# Antibody recognition of a helical surface on a LysR family regulator

A protein surface that mixes charged, polar and oily groups poses a chemical problem: a binder must cover the oily parts while giving partners to the polar groups it takes out of water. Here that surface was a largely helical patch on a LysR family transcriptional regulator from Psychrobacter, and the binder was an antibody Fv. All structures and outcomes below came from computational prediction, with nothing measured in a laboratory.

Target sequence: MLDELIKIDIKTLRSFMAIVECQGVTAAQSRLNVTTSVISGHLTHLEDRLGMTLCHRGRAGFKLTEDGAAVYEACLSFTEAVASFQHQLHYIRQLDSVRGGHIRLCLIDQMPTLFL

Starting Fv: VH: EVQLVESGGGLVQPGGSLRLSCAASGFTFSSTWMHWVRQAPGKGLEWVAYINLISGITSYADSVKGRFTISADTSKNTAYLQMNSLRAEDTAVYYCARNYISSGGYIIYAMDYWGQGTLVTVSS VL: DIQMTQSPSSLSASVGDRVTITCRASQSSIHYIAWYQQKPGKAPKLLIYSGTKLESGVPSRFSGSRSGTDFTLTISSLQPEDFATYYCQQGFVEQPWTFGQGTKVEIK

Here is the predicted structure of the unmutated complex.
Amino acid sequence: MLDELIKIDIKTLRSFMAIVECQGVTAAQSRLNVTTSVISGHLTHLEDRLGMTLCHRGRAGFKLTEDGAAVYEACLSFTEAVASFQHQLHYIRQLDSVRGGHIRLCLIDQMPTLFL
Amino acid sequence: EVQLVESGGGLVQPGGSLRLSCAASGFTFSSTWMHWVRQAPGKGLEWVAYINLISGITSYADSVKGRFTISADTSKNTAYLQMNSLRAEDTAVYYCARNYISSGGYIIYAMDYWGQGTLVTVSS
Amino acid sequence: DIQMTQSPSSLSASVGDRVTITCRASQSSIHYIAWYQQKPGKAPKLLIYSGTKLESGVPSRFSGSRSGTDFTLTISSLQPEDFATYYCQQGFVEQPWTFGQGTKVEIK
Repeated sequence: MLDELIKIDIKTLRSFMAIVECQGVTAAQSRLNVTTSVISGHLTHLEDRLGMTLCHRGRAGFKLTEDGAAVYEACLSFTEAVASFQHQLHYIRQLDSVRGGHIRLCLIDQMPTLFL
Repeated sequence: EVQLVESGGGLVQPGGSLRLSCAASGFTFSSTWMHWVRQAPGKGLEWVAYINLISGITSYADSVKGRFTISADTSKNTAYLQMNSLRAEDTAVYYCARNYISSGGYIIYAMDYWGQGTLVTVSS
Repeated sequence: DIQMTQSPSSLSASVGDRVTITCRASQSSIHYIAWYQQKPGKAPKLLIYSGTKLESGVPSRFSGSRSGTDFTLTISSLQPEDFATYYCQQGFVEQPWTFGQGTKVEIK
């Protein structure tokens, strides 16, 4: 599990989700405050890693593939799991606050910063 | 608290025009989408349009495409529905609704807050 | 367009009954389904989003499930306040949003 988390490139997932939610790269660039080359590189890297084409341009602009829609659904489930995990870590910190000392996981820096 | 208040409904003749407004408060208006949904008397819900306020992209039901225009003024936190070439079958209560946004800022494809509705009657 | 076929169109049940309402999508593409309750003269209220997730403040007797293109709203023990019309809805970025035709739940 942890080895799999280390291999996940959260920045590429974040970029893909923003492209979908903004319905295009231009608004996603603005929302994430990144260059065109950064967000396009993230999409390419994610597509290469998955062996899938997630979206393409048609006559109507941005268009999600069937694989893209499935991956986006998986991304939503992943963000819910991360939120639940962060909530559990917050609860543990509340119970263990007198003892101090714990290891922070920084694998999700590109998700909302919800470290307690 | 989230509030949505529709206005601009009324009686109009076929072929006429009407502009609905949806005043929003209690959330970051430009971070989500806004919808118009209508309900004819005694009938079910019919989705009309959305505007993605992040990108400005719009989408319309086939029944209104070319006649209705959704827009927004983010400085006033207000969405609009411009309705042209009105027909008797456009008679309905028109709701505006907020697209649900998660605490992490992710779009959830549902409408979590609805206004009270404004009645549009298209009749000679 | 994705059509949502909702069944039944109406049902009658007693307080305490388990009630099941089904929505079928016309295509096997990805569907983000929400369920709404509407009482007479009121705006719809969100119950379930993303097929299975319970909206905050909604009683736990409501649940959603998915099997392929079939989506189900279940009320495990019907209460008097559950008299309403229920709608499913699909929506995403790529096609028009659509509602099911509605299911009127009547209390015997």

Numbering runs sequentially along each chain. Antibody residues carry the prefix VH or VL, and residues without a prefix belong to the target.

In the starting model, CDR-H2 made hydrogen bonds along the stretch from E21 to Q23. CDR-H3 lay across M17, E21, Y72 and T79. The light chain covered V20, L64 and part of the helix bearing Y72, with salt bridges to E73 and E80. Each mutant was built from and compared with the reference, meaning the best design so far, which at first was the starting Fv.

## The heavy-chain loops

VH I54Y + VH G104M raised the predicted affinity. VH I54 had rested against C22, and the larger tyrosine kept that contact while reaching R31. VH G104 had made no steady contact, whereas methionine lay against T79 and A83, a small, uncharged patch suited to a flexible nonpolar chain. VH Y106 also gained contact with E21, although VH S55 no longer nestled against C22. Wider coverage probably explained the gain, but neither mutation was tested alone. This mutant became the reference.

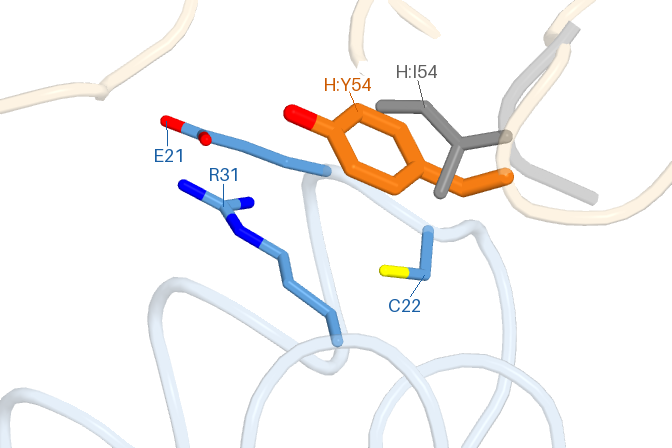
VH I54Y beside E21, C22 and R31, with the old side chain in gray, the new one in orange and target residues in blue. The close-ups each come from a single predicted structure, whose polar contacts are dashed; only those that persist from model to model count as bonds in the text.

With VH N99I, predicted binding was essentially unchanged. Neither asparagine nor isoleucine touched the target steadily, so the added hydrophobic surface apparently had nothing there to cover. The mutation was not kept.

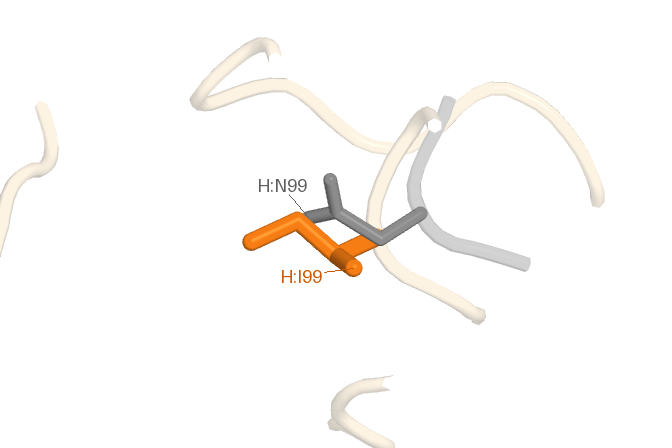
VH N99I, with no target residue near enough to be drawn.

VH N52Y + VH S55V was far less likely to bind, by the model. VH N52 had hydrogen-bonded to Q23 and the backbone of E21, and VH S55 to the backbone of C22. The mutant could not be placed reliably on the target. Valine has no hydroxyl, and tyrosine holds its polar group much farther out than asparagine does, so either could have disrupted this short-range network.

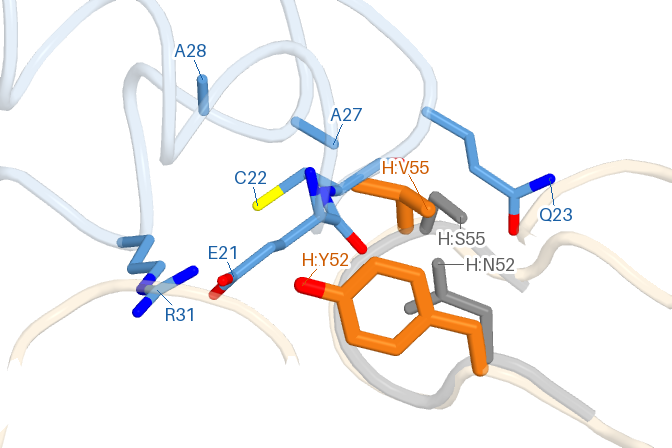
VH N52Y + VH S55V superimposed on the reference pose, near E21, C22, Q23 and R31.

## CDR-H3 and its neighbours between the target helices

Predicted affinity was much lower for VH Y106K. The tyrosine had spanned M17, E21 and T79, and with lysine the model found no dependable binding arrangement. Although lysine might seem a natural partner for E21, the result suggested that this position needed the broad face of a ring. Nearby R14 and R31 may also have disfavored a positive charge.

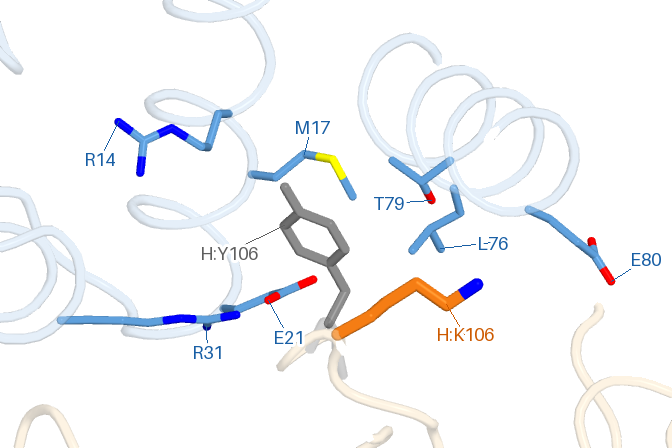
VH Y106K among R14, M17, E21, R31 and T79.

The modelled interface deteriorated with VH S102L. Serine had made no steady contact, and leucine only grazed T79. The contacts did not explain the loss, though an exposed hydrophobic group or a disturbed loop shape could have contributed.

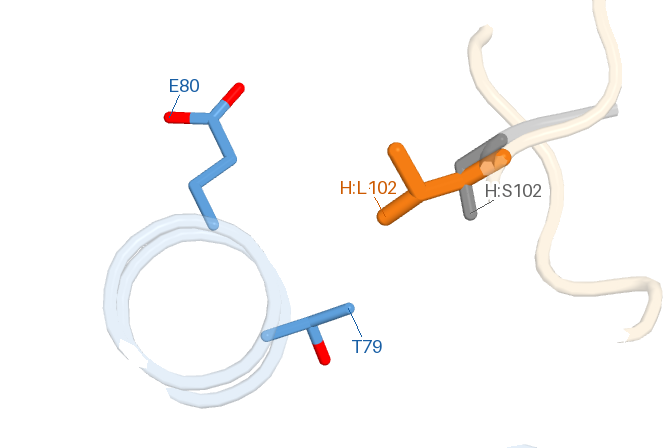
VH S102L near T79 and E80.

VH Y109E + VL F92W sharply reduced predicted binding. Both original rings had leaned on Y72, with VH Y109 also hydrogen-bonding to it and VL F92 extending over V20 and L64. The mutant's placement was uncertain. Glutamate replaced a ring with a negative charge near E21, while tryptophan may have crowded the phenylalanine's niche, and the two effects could not be separated.

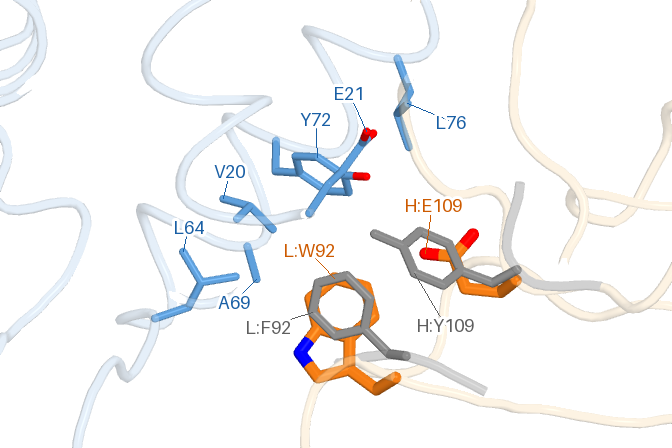
VH Y109E + VL F92W superimposed on the reference pose, near V20, E21, L64 and Y72.

VH I107D also made binding much less likely, by the model. In the reference, the isoleucine side chain lay against E21 while its backbone hydrogen-bonded to the same residue. No convincing complex emerged with aspartate, which plausibly both removed nonpolar cover and repelled the glutamate.

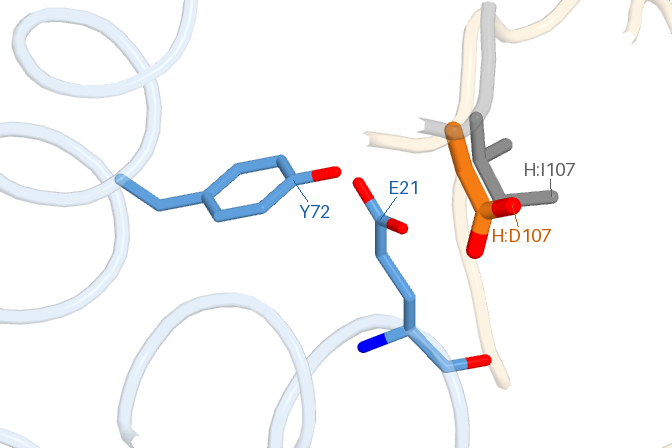
VH I107D superimposed on the reference pose, beside E21 and Y72.

A different substitution there, VH I107F, left predicted affinity about level. Phenylalanine preserved both the backbone hydrogen bond and the side-chain contact with E21. The position evidently had room for a larger nonpolar group but drew no benefit from the ring, and the reference retained isoleucine.

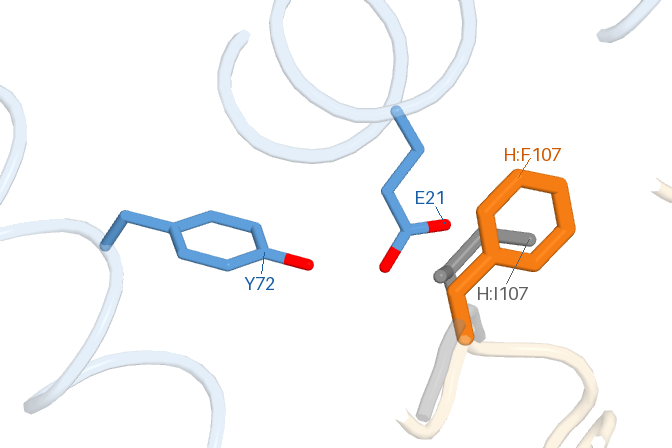
VH I107F beside E21 and Y72.

For VH N52G + VH Y106D, predicted binding fell steeply. Glycine removed the amide that had bonded to E21 and Q23. Aspartate removed the ring covering M17, E21 and T79 and brought a like charge close to E21. The model gave no trustworthy pose, consistent with the earlier changes at both positions, though it did not show which loss mattered more.

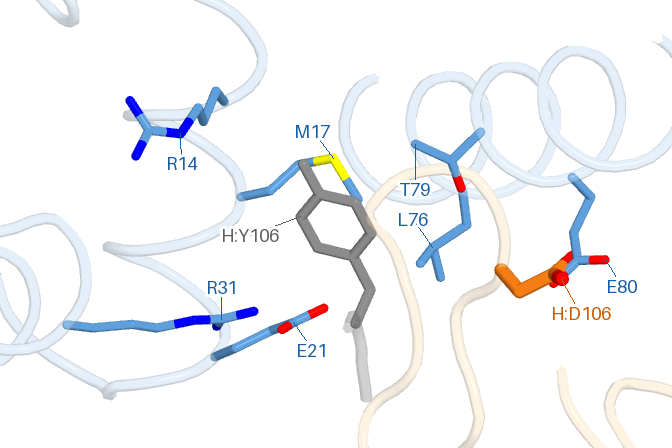
VH Y106D superimposed on the reference pose, among R14, M17, E21, R31 and T79.

VH I107L improved the modelled interface. Leucine made the same kinds of contact with E21 as isoleucine, and VH W33 gained a hydrogen bond to the backbone of E21. Because leucine branches farther from the main chain, it may have let the neighbouring loops settle more closely. Taken together, the substitutions here suggested a need for a nonpolar side chain, with shape providing the finer adjustment. The mutant became the new reference.

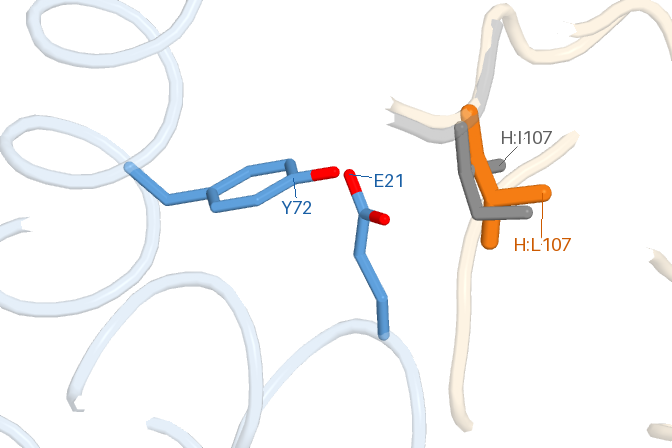
VH I107L beside E21 and Y72.

## The surroundings of C22 and Y72

VH S55R + VH G105R had a far lower predicted affinity. VH S55 had bonded to the backbone of C22, and the backbone of VH G105 to R31. With arginine in both places, the model could not settle on a complex. These close approaches may have left no room for long side chains, and VH R105 could also have repelled R31.

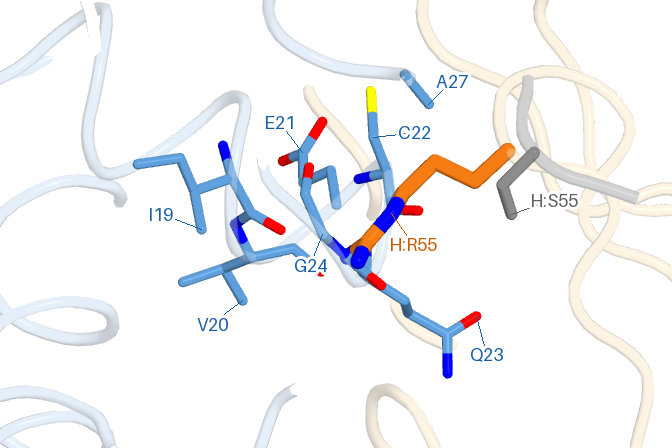
VH S55R superimposed on the reference pose, near E21, C22, Q23 and A27.

Predicted binding was greatly reduced by VH M104L + VH Y109D. Methionine had covered T79 and A83, and tyrosine had both touched and hydrogen-bonded to Y72. No reliable pose remained from which to read new contacts. As the leucine substitution was conservative, the acid at VH 109 was the likelier cause, echoing the earlier glutamate, but neither acid was tested alone.

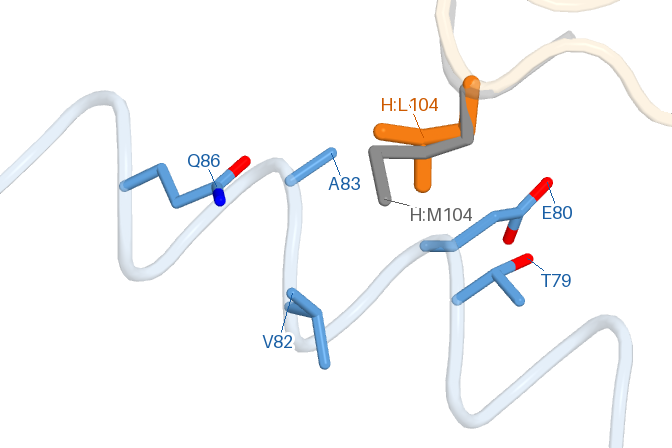
VH M104L superimposed on the reference pose, near T79, V82 and A83.

VH Y100R + VH Y109W was more likely to bind, by the model. VH 100 made no steady contact as either residue. At VH 109, tryptophan kept the contact and hydrogen bond with Y72 and extended to E21, as suits a larger ring that still carries a hydrogen-bond donor. Elsewhere, VH W33 met Q23, VH I108 met L76 and VL H31 met A69, while the side chain of VL V93 drew away from Q23. The contacts pointed toward tryptophan, although an indirect contribution from arginine remained possible. Both mutations entered the reference.

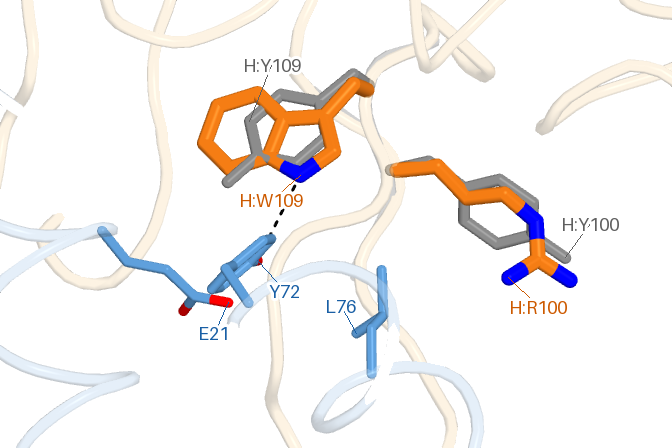
VH Y100R + VH Y109W, shown with E21, Y72 and L76.

## The light-chain side and adjoining heavy-chain contacts

The modelled interface deteriorated badly with VH Y50M + VL Y32Q. VH Y50 had hydrogen-bonded to Q23, which methionine merely brushed. VL Y32 had covered Y72, E73 and L76, whereas glutamine engaged only E73, albeit with a hydrogen bond. VH I108 lost L76, and VH W109 lost its contact with E21 and its bond to Y72. VL V93 regained contact with Q23, but these small gains apparently could not replace what the tyrosines had jointly supported.

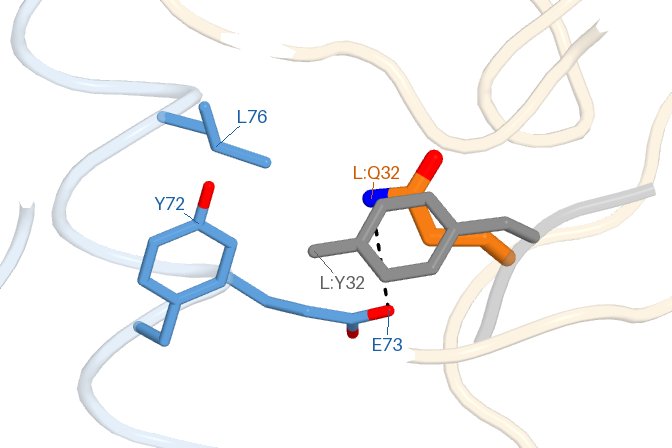
VL Y32Q beside Y72, E73 and L76.

VH Y106F + VL E94M produced no clear change in predicted affinity. Phenylalanine kept M17, E21 and T79 and added F115, suggesting that the ring at VH 106 mattered more than its hydroxyl. Methionine gave up the glutamate's hydrogen bond to the L64 backbone but lay along F62, K63 and L64. The backbone of VH L107 also gained a bond to Y72. Gains and losses may have cancelled, and neither mutation was carried forward.

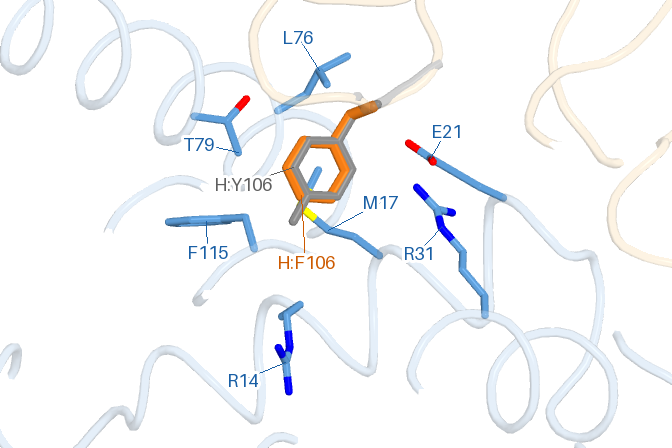
VH Y106F among M17, E21, T79 and F115.

Predicted binding stayed about the same with VL V93L. Valine had touched V20 and bonded to Q23 through its backbone; leucine touched V20 and L64 but lost that bond. Contacts between VL F92 and V20, VL H31 and A69, and VH W109 and E21 also disappeared. The longer side chain seemed only to redistribute the packing, so the reference stood.

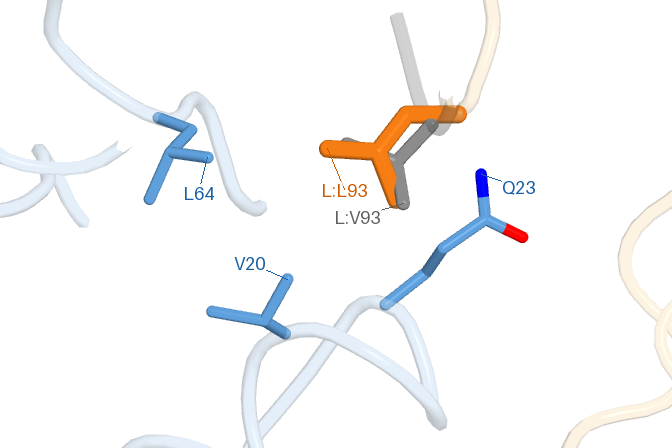
VL V93L beside V20, Q23 and L64.

## The interface as a whole

The best design carried VH I54Y + VH Y100R + VH G104M + VH I107L + VH Y109W, with VL unaltered. Its predicted affinity was much higher than that of the starting Fv, and its interface was modelled with confidence.

Final Fv: VH: EVQLVESGGGLVQPGGSLRLSCAASGFTFSSTWMHWVRQAPGKGLEWVAYINLYSGITSYADSVKGRFTISADTSKNTAYLQMNSLRAEDTAVYYCARNRISSMGYLIWAMDYWGQGTLVTVSS VL: DIQMTQSPSSLSASVGDRVTITCRASQSSIHYIAWYQQKPGKAPKLLIYSGTKLESGVPSRFSGSRSGTDFTLTISSLQPEDFATYYCQQGFVEQPWTFGQGTKVEIK

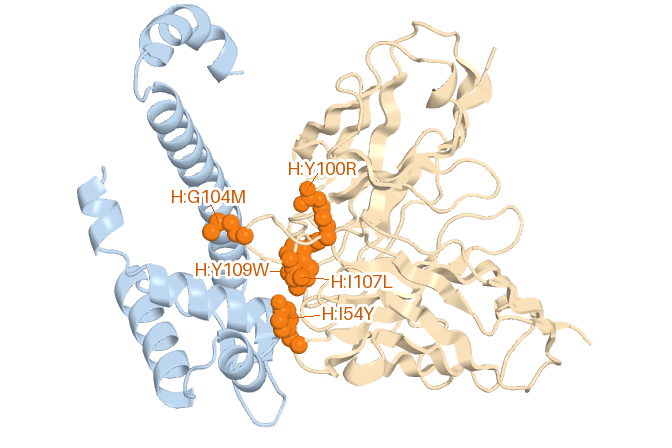
The final complex, with the target in pale blue, the antibody in pale orange and side chains that differ from the start as orange spheres.

The predictions favored precise hydrogen bonding along E21, C22 and Q23, supplied by compact polar residues at VH 52 and VH 55, together with VH W33 and VH Y50. Beside this network, they favored an aromatic ring at VH 106 over M17 and T79, a nonpolar residue at VH 107 against E21 (leucine was best), and a hydrogen-bonding aromatic at VH 109 against Y72. VL Y32 and VL F92 continued the aromatic cover toward L76, V20 and L64, and VL K53 paired with E80. At the edges, the favored combination was VH Y54 against C22 and R31 with VH M104 against T79 and A83.

The predictions argued against replacing the central CDR-H3 residues with charged ones, especially acids near E21. They also disfavored mutants that enlarged VH S55 and VH G105 or removed the rings of VH Y50 and VL Y32, although this evidence came from paired mutations. Extra hydrophobic bulk where it scarcely reached the target brought no predicted benefit.